# A nanobody against a barstar domain protein

The target is a barstar (barnase inhibitor) domain-containing protein from *Nocardioides*.

Target sequence: MSGLAPLLARRHPAGVYRWEAAYDVDQVASVVHAAHWSFHHVDGVAAATKRELLAALGVALEFPATYGQNLDALADLLDDLAGPTLLLWDEWGLLAREDERTFATLLQIFSERADDAVRPPFAVLLRGAGPEVVGLGLLD

Starting nanobody, numbered sequentially: EVKLVESGGGLVQPGGSLRLSCAASGSSFGFWNIGWYRQTPGKQRDLVADITLLGTLNYGDSVKGRFTISRDNTKNTVYLQMNSLKPEDTAVYYCYGKNYRNTYYWGQGTQVTVSS

The two are predicted to dock like this:
């Protein structure tokens, strides 16, 4: 799977990346779990607004019932992830085009969490069509 | 930690050009609003230009049409091309980054002097 193995082996830095591999979600989950990472998936078709995406993230990442479904709460709860975690966000471009401000804030939150070397690795893969994003690299 | 280092300032005659560079460190830097402010002695810092995540450009009114901001994804570097410089452009130019919590990070500044 394009670039996924080095990432999971920690030979490639964790972070936020575009990913173009066409494997189905169950195939990705199997590979990620075999590497002893947690795997979570967001389908962006059902998460095209701020409200929908924050709710979908809470479900996908298994946040507690006290999660307030806001960007500050998201940032705080990402700090509490217990182990290496990979999030696959399919069809990310819908939110990115409809709400650039929320999208930019989400990427900052994800990237700051991924940069935190004290905590377990955190990676987000953006898959599907989307706008050109400054600073967003391709995992290959 | 985010660190911003400016370069490219100097002395130039009216009508001249300079290009400022801002080298950024930190893996998340690419997702920040990044830009330039300038400050003359005794005054507040004024926005010169910035660029957002999706490439939206904002310019201060006094520099529109003369200055161009750009970003090099491969070098974590932001540039300010300054053309048709005027004496009133004389200032210390600061690179800045602004995160989603509205925290500003500033470089040390680089002096630009436009004088005959």
């Amino acid at each position: 799977m394009s670039g996924l193995a080095p990432l999971l082996a920690r030979r490639h830095p964790a972070g936020v990346y575009r990913w173009e591999a066409a494997y189905d979600v169950d195939q990705v989950a199997s590979v990620v779990h075999a590497a002893h990472w947690s795997f979570h998936h967001v389908d962006g078709v059902a998460a095209a607004t701020k409200r929908e995406l924050l709710a979908a993230l809470g479900v996908a990442l298994e946040f507690p019932a006290t999660y307030g479904q806001n960007l500050d709460a998201l940032a705080d709860l990402l700090d509490d992830l217990a182990g290496p975690t990979l999030l696959l966000w399919d069809e990310w471009g819908l939110l990115a085009r409809e709400d650039e401000r929320t999208f930019a804030t989400l990427l900052q939150i994800f990237s700051e969490r991924a940069d935190d070397a004290v905590r377990p690795p955190f990676a987000v893969l953006l898959r599907g069509a989307g706008p050109e994003v400054v600073g967003l690299g391709l995992l290959d | 930690e985010v660190k911003l280092v400016e370069s490219g300032g100097g002395l130039v005659q009216p009508g001249g050009s300079l290009r400022l560079s801002c080298a950024a460190s930190g893996s998340s830097f690419g997702f920040w609003n990044i830009g330039w402010y300038r400050q003359t002695p005794g005054k507040q810092r004024d926005l010169v230009a910035d660029i957002t995540l999706l490439g939206t450009l904002n310019y201060g009114d006094s520099v529109k049409g003369r200055f161009t901001i750009s970003r090099d994804n491969t070098k974590n570097t932001v540039y300010l091309q300054m053309n048709s410089l005027k004496p009133e452009d004389t200032a210390v130019y600061y690179c800045y980054g602004k995160n989603y919590r509205n925290t500003y990070y500033w470089g040390q500044g680089t002096q630009v002097t436009v004088s005959s």

All structures and binding effects described here are computed predictions, not measurements.

## The loops along the target's helix

Problem. Might asparagine in place of the binder's Arg101 make it a weaker binder?

Solution. Yes, weaker binding is predicted. Arg101, in CDR3, only grazes target Ala75 and Glu112, yet the mutant cannot be placed reliably. A positive charge near the glutamate may help. The starting design remains the parent, the best so far.

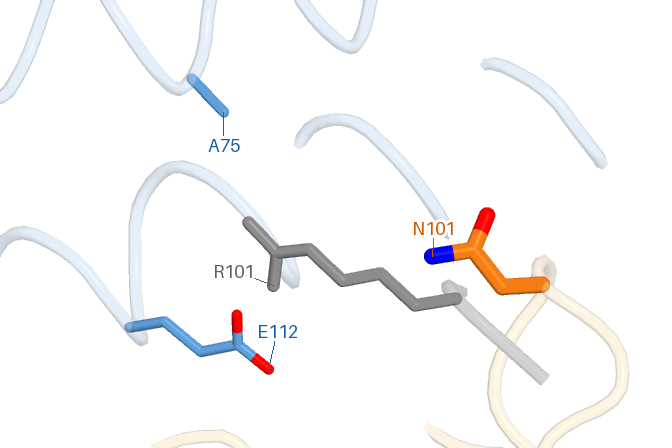
Asparagine (orange) in place of Arg101 (gray), with target Ala75 and Glu112 (blue). These views use one predicted model apiece and draw its polar contacts as dashes; only those that persist from model to model count as bonds in the text.

Problem. Is a mutant with valine in place of Leu53, glutamate in place of Gly55, glycine in place of Thr56 and glutamate in place of Tyr100 predicted to bind more strongly?

Solution. No, it appears to bind more weakly, with no dependable pose. In the parent, Leu53 of CDR2 rests against target Phe103, Ala104 and Val133, while Tyr100 of CDR3 covers target Thr105, Gln108, Ile109 and Glu112. Lost packing may matter, but no single swap can be blamed.

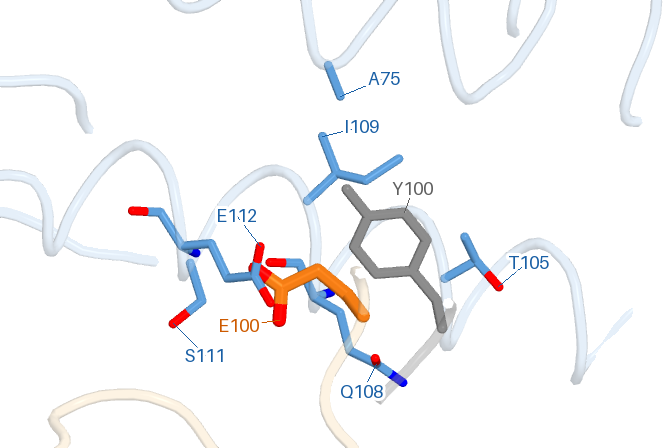
Glutamate in place of Tyr100, overlaid on the parent's pose, with target Gln108, Ile109 and Glu112.

Problem. Does leucine in place of Phe31 make the association less stable?

Solution. Yes, the modelled association is less stable, and its geometry uncertain. Phe31, in CDR1, nestles among target Val16, Leu107, Ser111, Gly135 and Leu136. Leucine is also hydrophobic, so this largely nonpolar site probably needs the ring's size and shape.

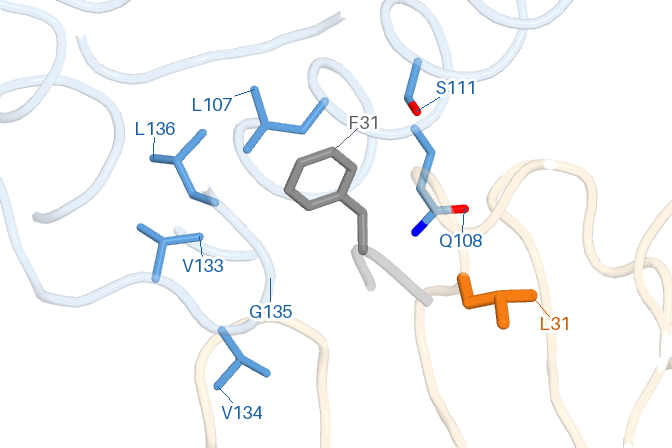
Leucine in place of Phe31, overlaid on the parent's pose, with target Leu107, Ser111 and Leu136.

Problem. Would glutamine in place of Phe31 be a gain or a loss for binding?

Solution. A predicted loss, with no convincing placement. Glutamine lacks the ring, and burying its polar amide beside target Val16, Leu107 and Leu136 is likely to be costly.

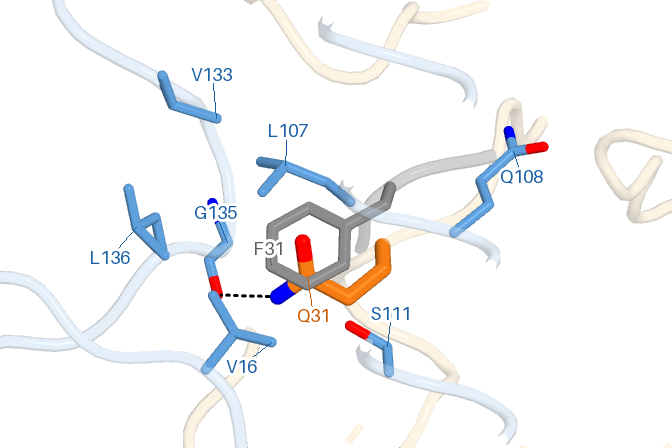
Glutamine in place of Phe31, with target Val16, Leu107 and Leu136.

Problem. What happens with lysine in place of Ser28, leucine in place of Phe31, phenylalanine in place of Leu53 and asparagine in place of Tyr100?

Solution. Predicted binding gets weaker, and the pose is unresolved. The swaps alter three packing residues as well as Ser28, which hydrogen-bonds to target Asp115. Leu31 is unfavorable alone; the other effects cannot be separated.

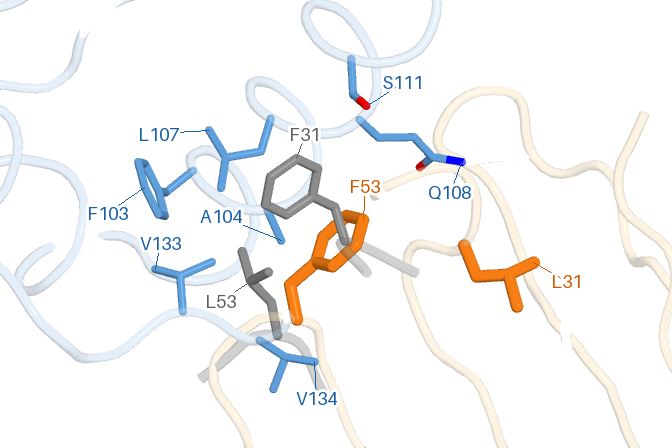
Phenylalanine in place of Leu53 and leucine in place of Phe31, with target Phe103, Leu107 and Val133.

## Around the target's Glu112 and Asp115

Problem. Might aspartate in place of Ser27, isoleucine in place of Leu53 and aspartate in place of Arg101 weaken the binder?

Solution. Yes, it is computed to be weaker, and its contacts are uncertain. The parent's Ser27 hydrogen-bonds to target Asp115, and its Arg101 lies near target Glu112. Both new aspartates could meet repulsion, though isoleucine's different branching may also matter.

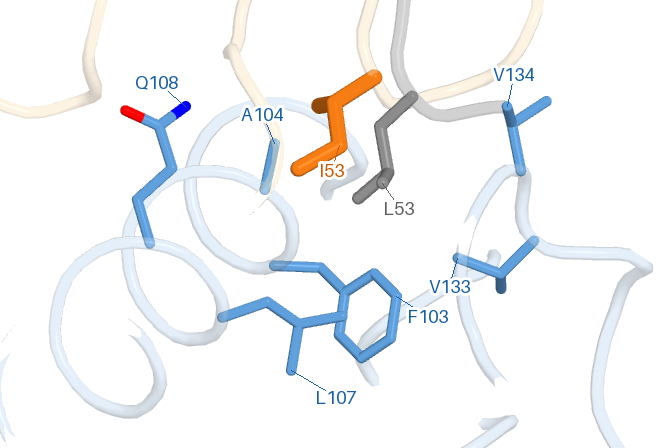
Isoleucine in place of Leu53, overlaid on the parent's pose, with target Phe103, Ala104 and Val133.

Problem. Is a mutant with aspartate in place of Ser28 predicted to bind more strongly?

Solution. No, it appears weaker and cannot be positioned with confidence. Serine's hydroxyl can donate a hydrogen bond to target Asp115, whereas a charged aspartate cannot and probably repels it.

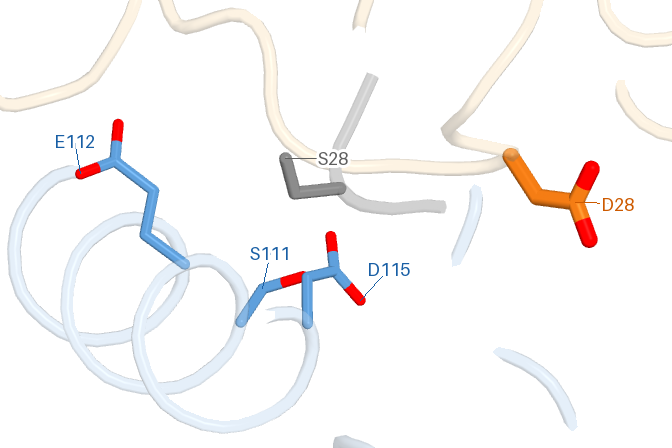
Aspartate in place of Ser28, overlaid on the parent's pose, with target Ser111, Glu112 and Asp115.

Problem. Does tryptophan in place of Arg101 make the association less stable?

Solution. Yes, predicted stability falls, and no trustworthy pose emerges. Like asparagine and aspartate, tryptophan removes the positive charge near target Glu112, and bulk seems no substitute.

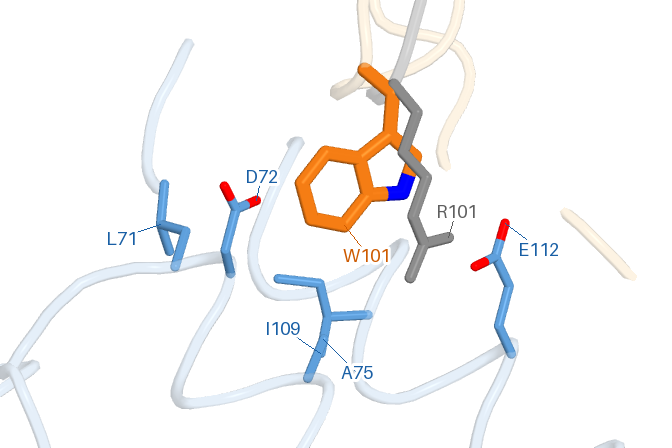
Tryptophan in place of Arg101, with target Asp72, Ala75 and Glu112.

Problem. Would alanine in place of Gly30, phenylalanine in place of Gly55 and tryptophan in place of Tyr100 be a gain or a loss?

Solution. A predicted gain, and this mutant becomes the parent. Trp100 keeps the backbone hydrogen bond to target Gln108, extends its larger ring system to target Leu71, Asp72 and Ala75, and hydrogen-bonds to target Glu112. Phe55 lies against target Glu132 and Val134, where glycine hardly reaches, while Ala30 still makes only glancing contact. The added contacts plausibly outweigh the lost bond from Ser28 to target Asp115, though no swap is tested alone.

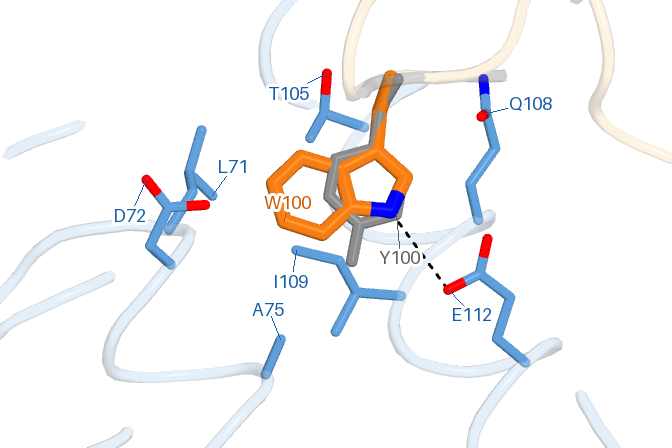
Tryptophan in place of Tyr100, with target Leu71, Asp72, Ala75, Gln108 and Glu112.

## CDR2 and the Phe31 site

Problem. What happens to binding with serine in place of Thr56?

Solution. It is predicted to be roughly unchanged. Either residue only brushes target Glu100, so threonine's methyl group seems dispensable in this setting. The parent keeps Thr56.

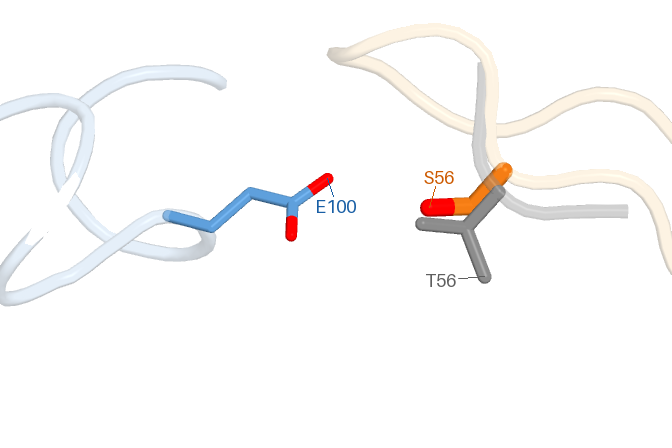
Serine in place of Thr56, with target Glu100.

Problem. Might histidine in place of Phe31 make a weaker binder?

Solution. Yes, a far weaker one in the prediction, without a reliable pose. Histidine offers a ring, but a smaller, polar one, to target Val16, Leu107, Val133 and Leu136. Together with leucine and glutamine, it suggests that both shape and hydrophobicity count.

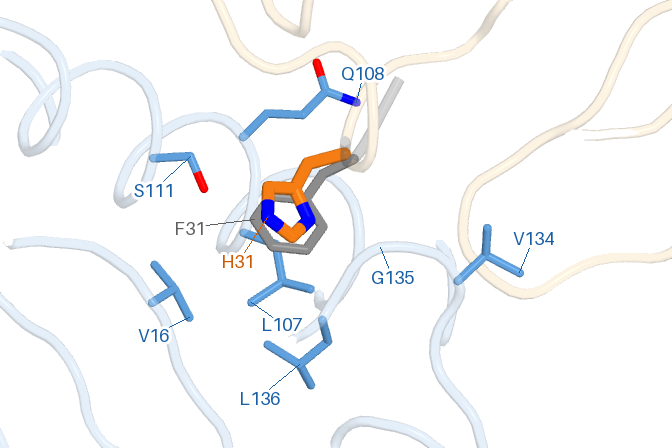
Histidine in place of Phe31, with target Val16, Leu107 and Leu136.

Problem. Is a mutant with tyrosine in place of Phe31, proline in place of Leu53 and histidine in place of Leu54 predicted to bind more strongly?

Solution. No, it appears weaker, and the binder shifts. Tyr31 keeps target Leu107 and Ser111 but loses Val16, Val133 and Leu136. In CDR2, positions 53 and 54 disengage, Phe55 loses its packing, and Thr52 loses its hydrogen bond to target Glu100. Proline lacks an amide hydrogen and restricts the backbone, which might explain the lost backbone bond with target Val134, but the swaps are confounded.

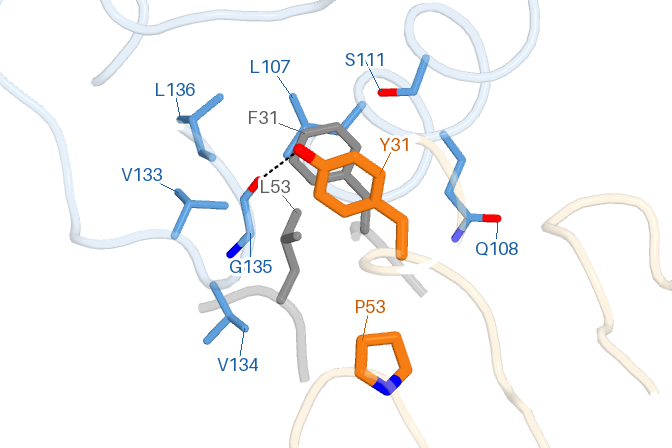
Tyrosine in place of Phe31 and proline in place of Leu53, with target Leu107, Ser111 and Val134.

## CDR2 and its surroundings

Problem. Does glycine in place of Leu57 make the association less stable?

Solution. No, the modelled association becomes more stable, and Gly57 is carried forward. Neither residue holds a contact with the target. Elsewhere, binder Ala30 and Asn73 settle against target Val134, Asn73 hydrogen-bonds to the backbone of target Gly135, and Trp100 loses target Leu71. Glycine's flexibility may let the loops adjust.

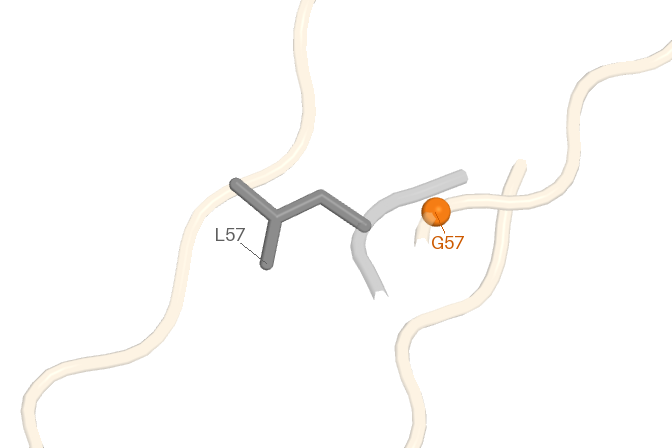
Glycine in place of Leu57, with no target residue near enough to draw.

Problem. Would leucine in place of Ile51 be a gain or a loss?

Solution. A predicted loss, so the parent stands. Ile51 has no lasting target contact, and leucine only skims target Val134. Binder Ala30 loses its packing on that valine, while Phe31 gains target Val16 and Phe55 gains target Val133. These mixed changes do not explain the result.

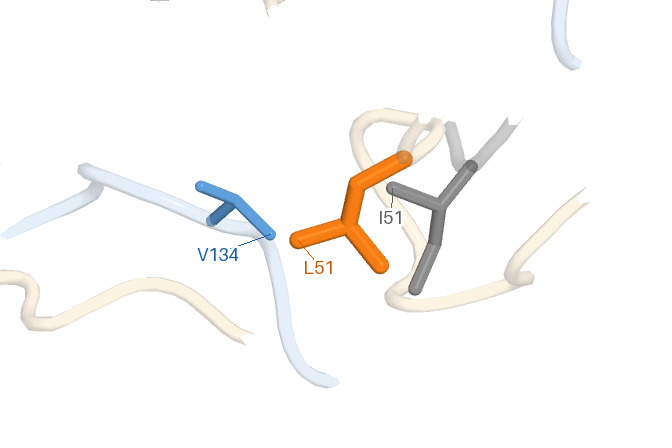
Leucine in place of Ile51, with target Val134.

Problem. What happens with serine in place of Thr56, now that the parent carries Gly57?

Solution. Predicted binding gets much weaker, and Thr56 stays. The faint contact with target Glu100 disappears, Ala30 loses target Val134, and Phe31 gains target Gly135. This hardly accounts for so large a drop, though the neighboring glycine may make threonine's rigidity more valuable.

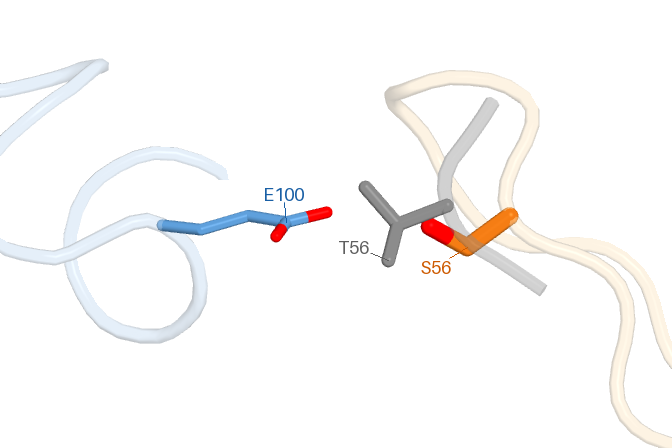
Serine in place of Thr56, beside target Glu100.

Problem. Might alanine in place of both Ile34 and Leu53, leucine in place of Lys98 and aspartate in place of Tyr104 weaken the binder?

Solution. It is predicted to be stronger, in fact, and all four swaps enter the parent. The smaller Ala53 gives up target Glu100, Phe103 and Val133 but keeps Ala104 and the backbone bond with Val134. The other swapped positions have no steady contact before or after. Binder Ile51 and Thr56 now press on target Val134, and Ser28 on target Asp115, while binder Ala30, Thr52 and Leu54 lose contacts. The loops may seat better, but the credit belongs to the set.

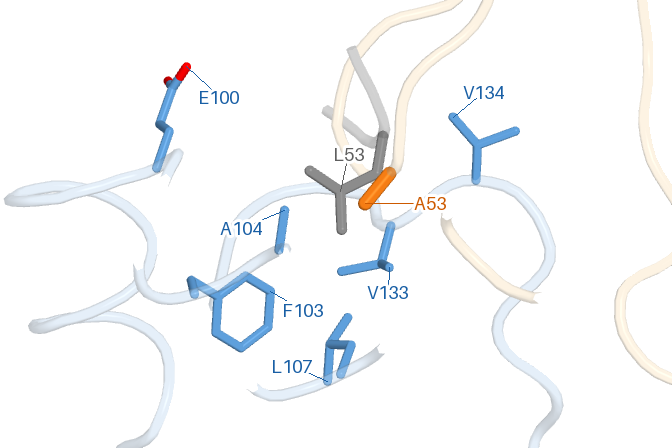
Alanine in place of Leu53, with target Phe103, Ala104, Val133 and Val134.

Problem. On this parent, is leucine in place of Ile51 predicted to strengthen binding?

Solution. Yes, the mutant appears to bind more strongly, and the swap is kept. Position 51 loses its packing against target Val134, while binder Phe31 and framework Arg71 gain target Gly135. Since the same swap is unfavorable earlier, its effect probably depends on the surrounding binder, perhaps on room left by Ala34.

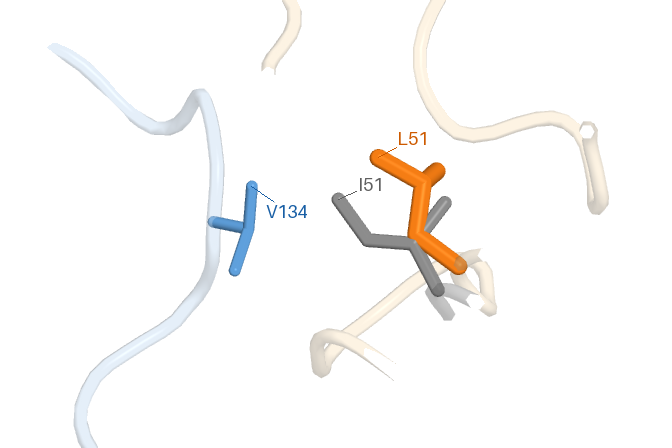
Leucine in place of Ile51, shown with target Val134.

## The whole interface

This last mutant is the best overall, with a confidently modelled interface and far better predicted binding than the starting design.

Final sequence: EVKLVESGGGLVQPGGSLRLSCAASGSSFAFWNAGWYRQTPGKQRDLVADLTALFTGNYGDSVKGRFTISRDNTKNTVYLQMNSLKPEDTAVYYCYGLNWRNTDYWGQGTQVTVSS

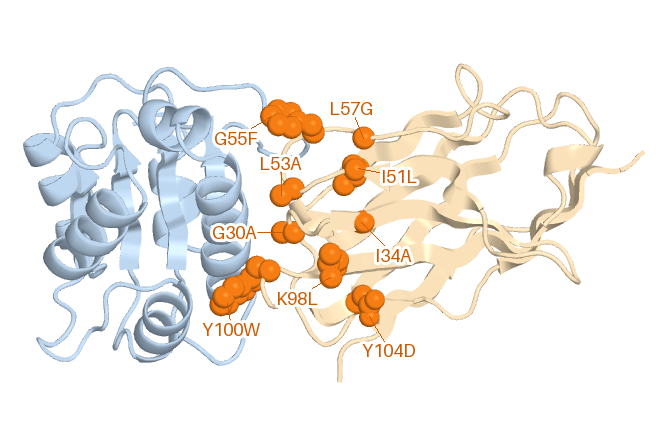
The final complex, with the target pale blue, the binder pale orange and side chains that differ from the start as orange spheres.

The predictions favor two aromatic anchors on the binder: phenylalanine at 31, against target Leu107, Val133 and Leu136, and tryptophan at 100, spanning helical surface from target Leu71 to Glu112, although it is only tested alongside other swaps. Both make backbone hydrogen bonds to target Gln108, against which binder Trp32 also rests.

Near the target's acidic residues, they favor a hydrogen-bond donor and a positive charge: in the final design, Ser28 bonds to target Asp115 and Arg101 forms a salt bridge with target Glu112. CDR2 supplies nonpolar contact through a small Ala53 and a larger Leu54, while framework Arg71 and Asn73 meet the target's loop at Gly135.

They argue against smaller or polar residues at binder position 31, acidic residues facing target Asp115, and removing Arg101. Swaps at binder positions 51 and 56 depend on the parent and need reassessing whenever their neighbors change.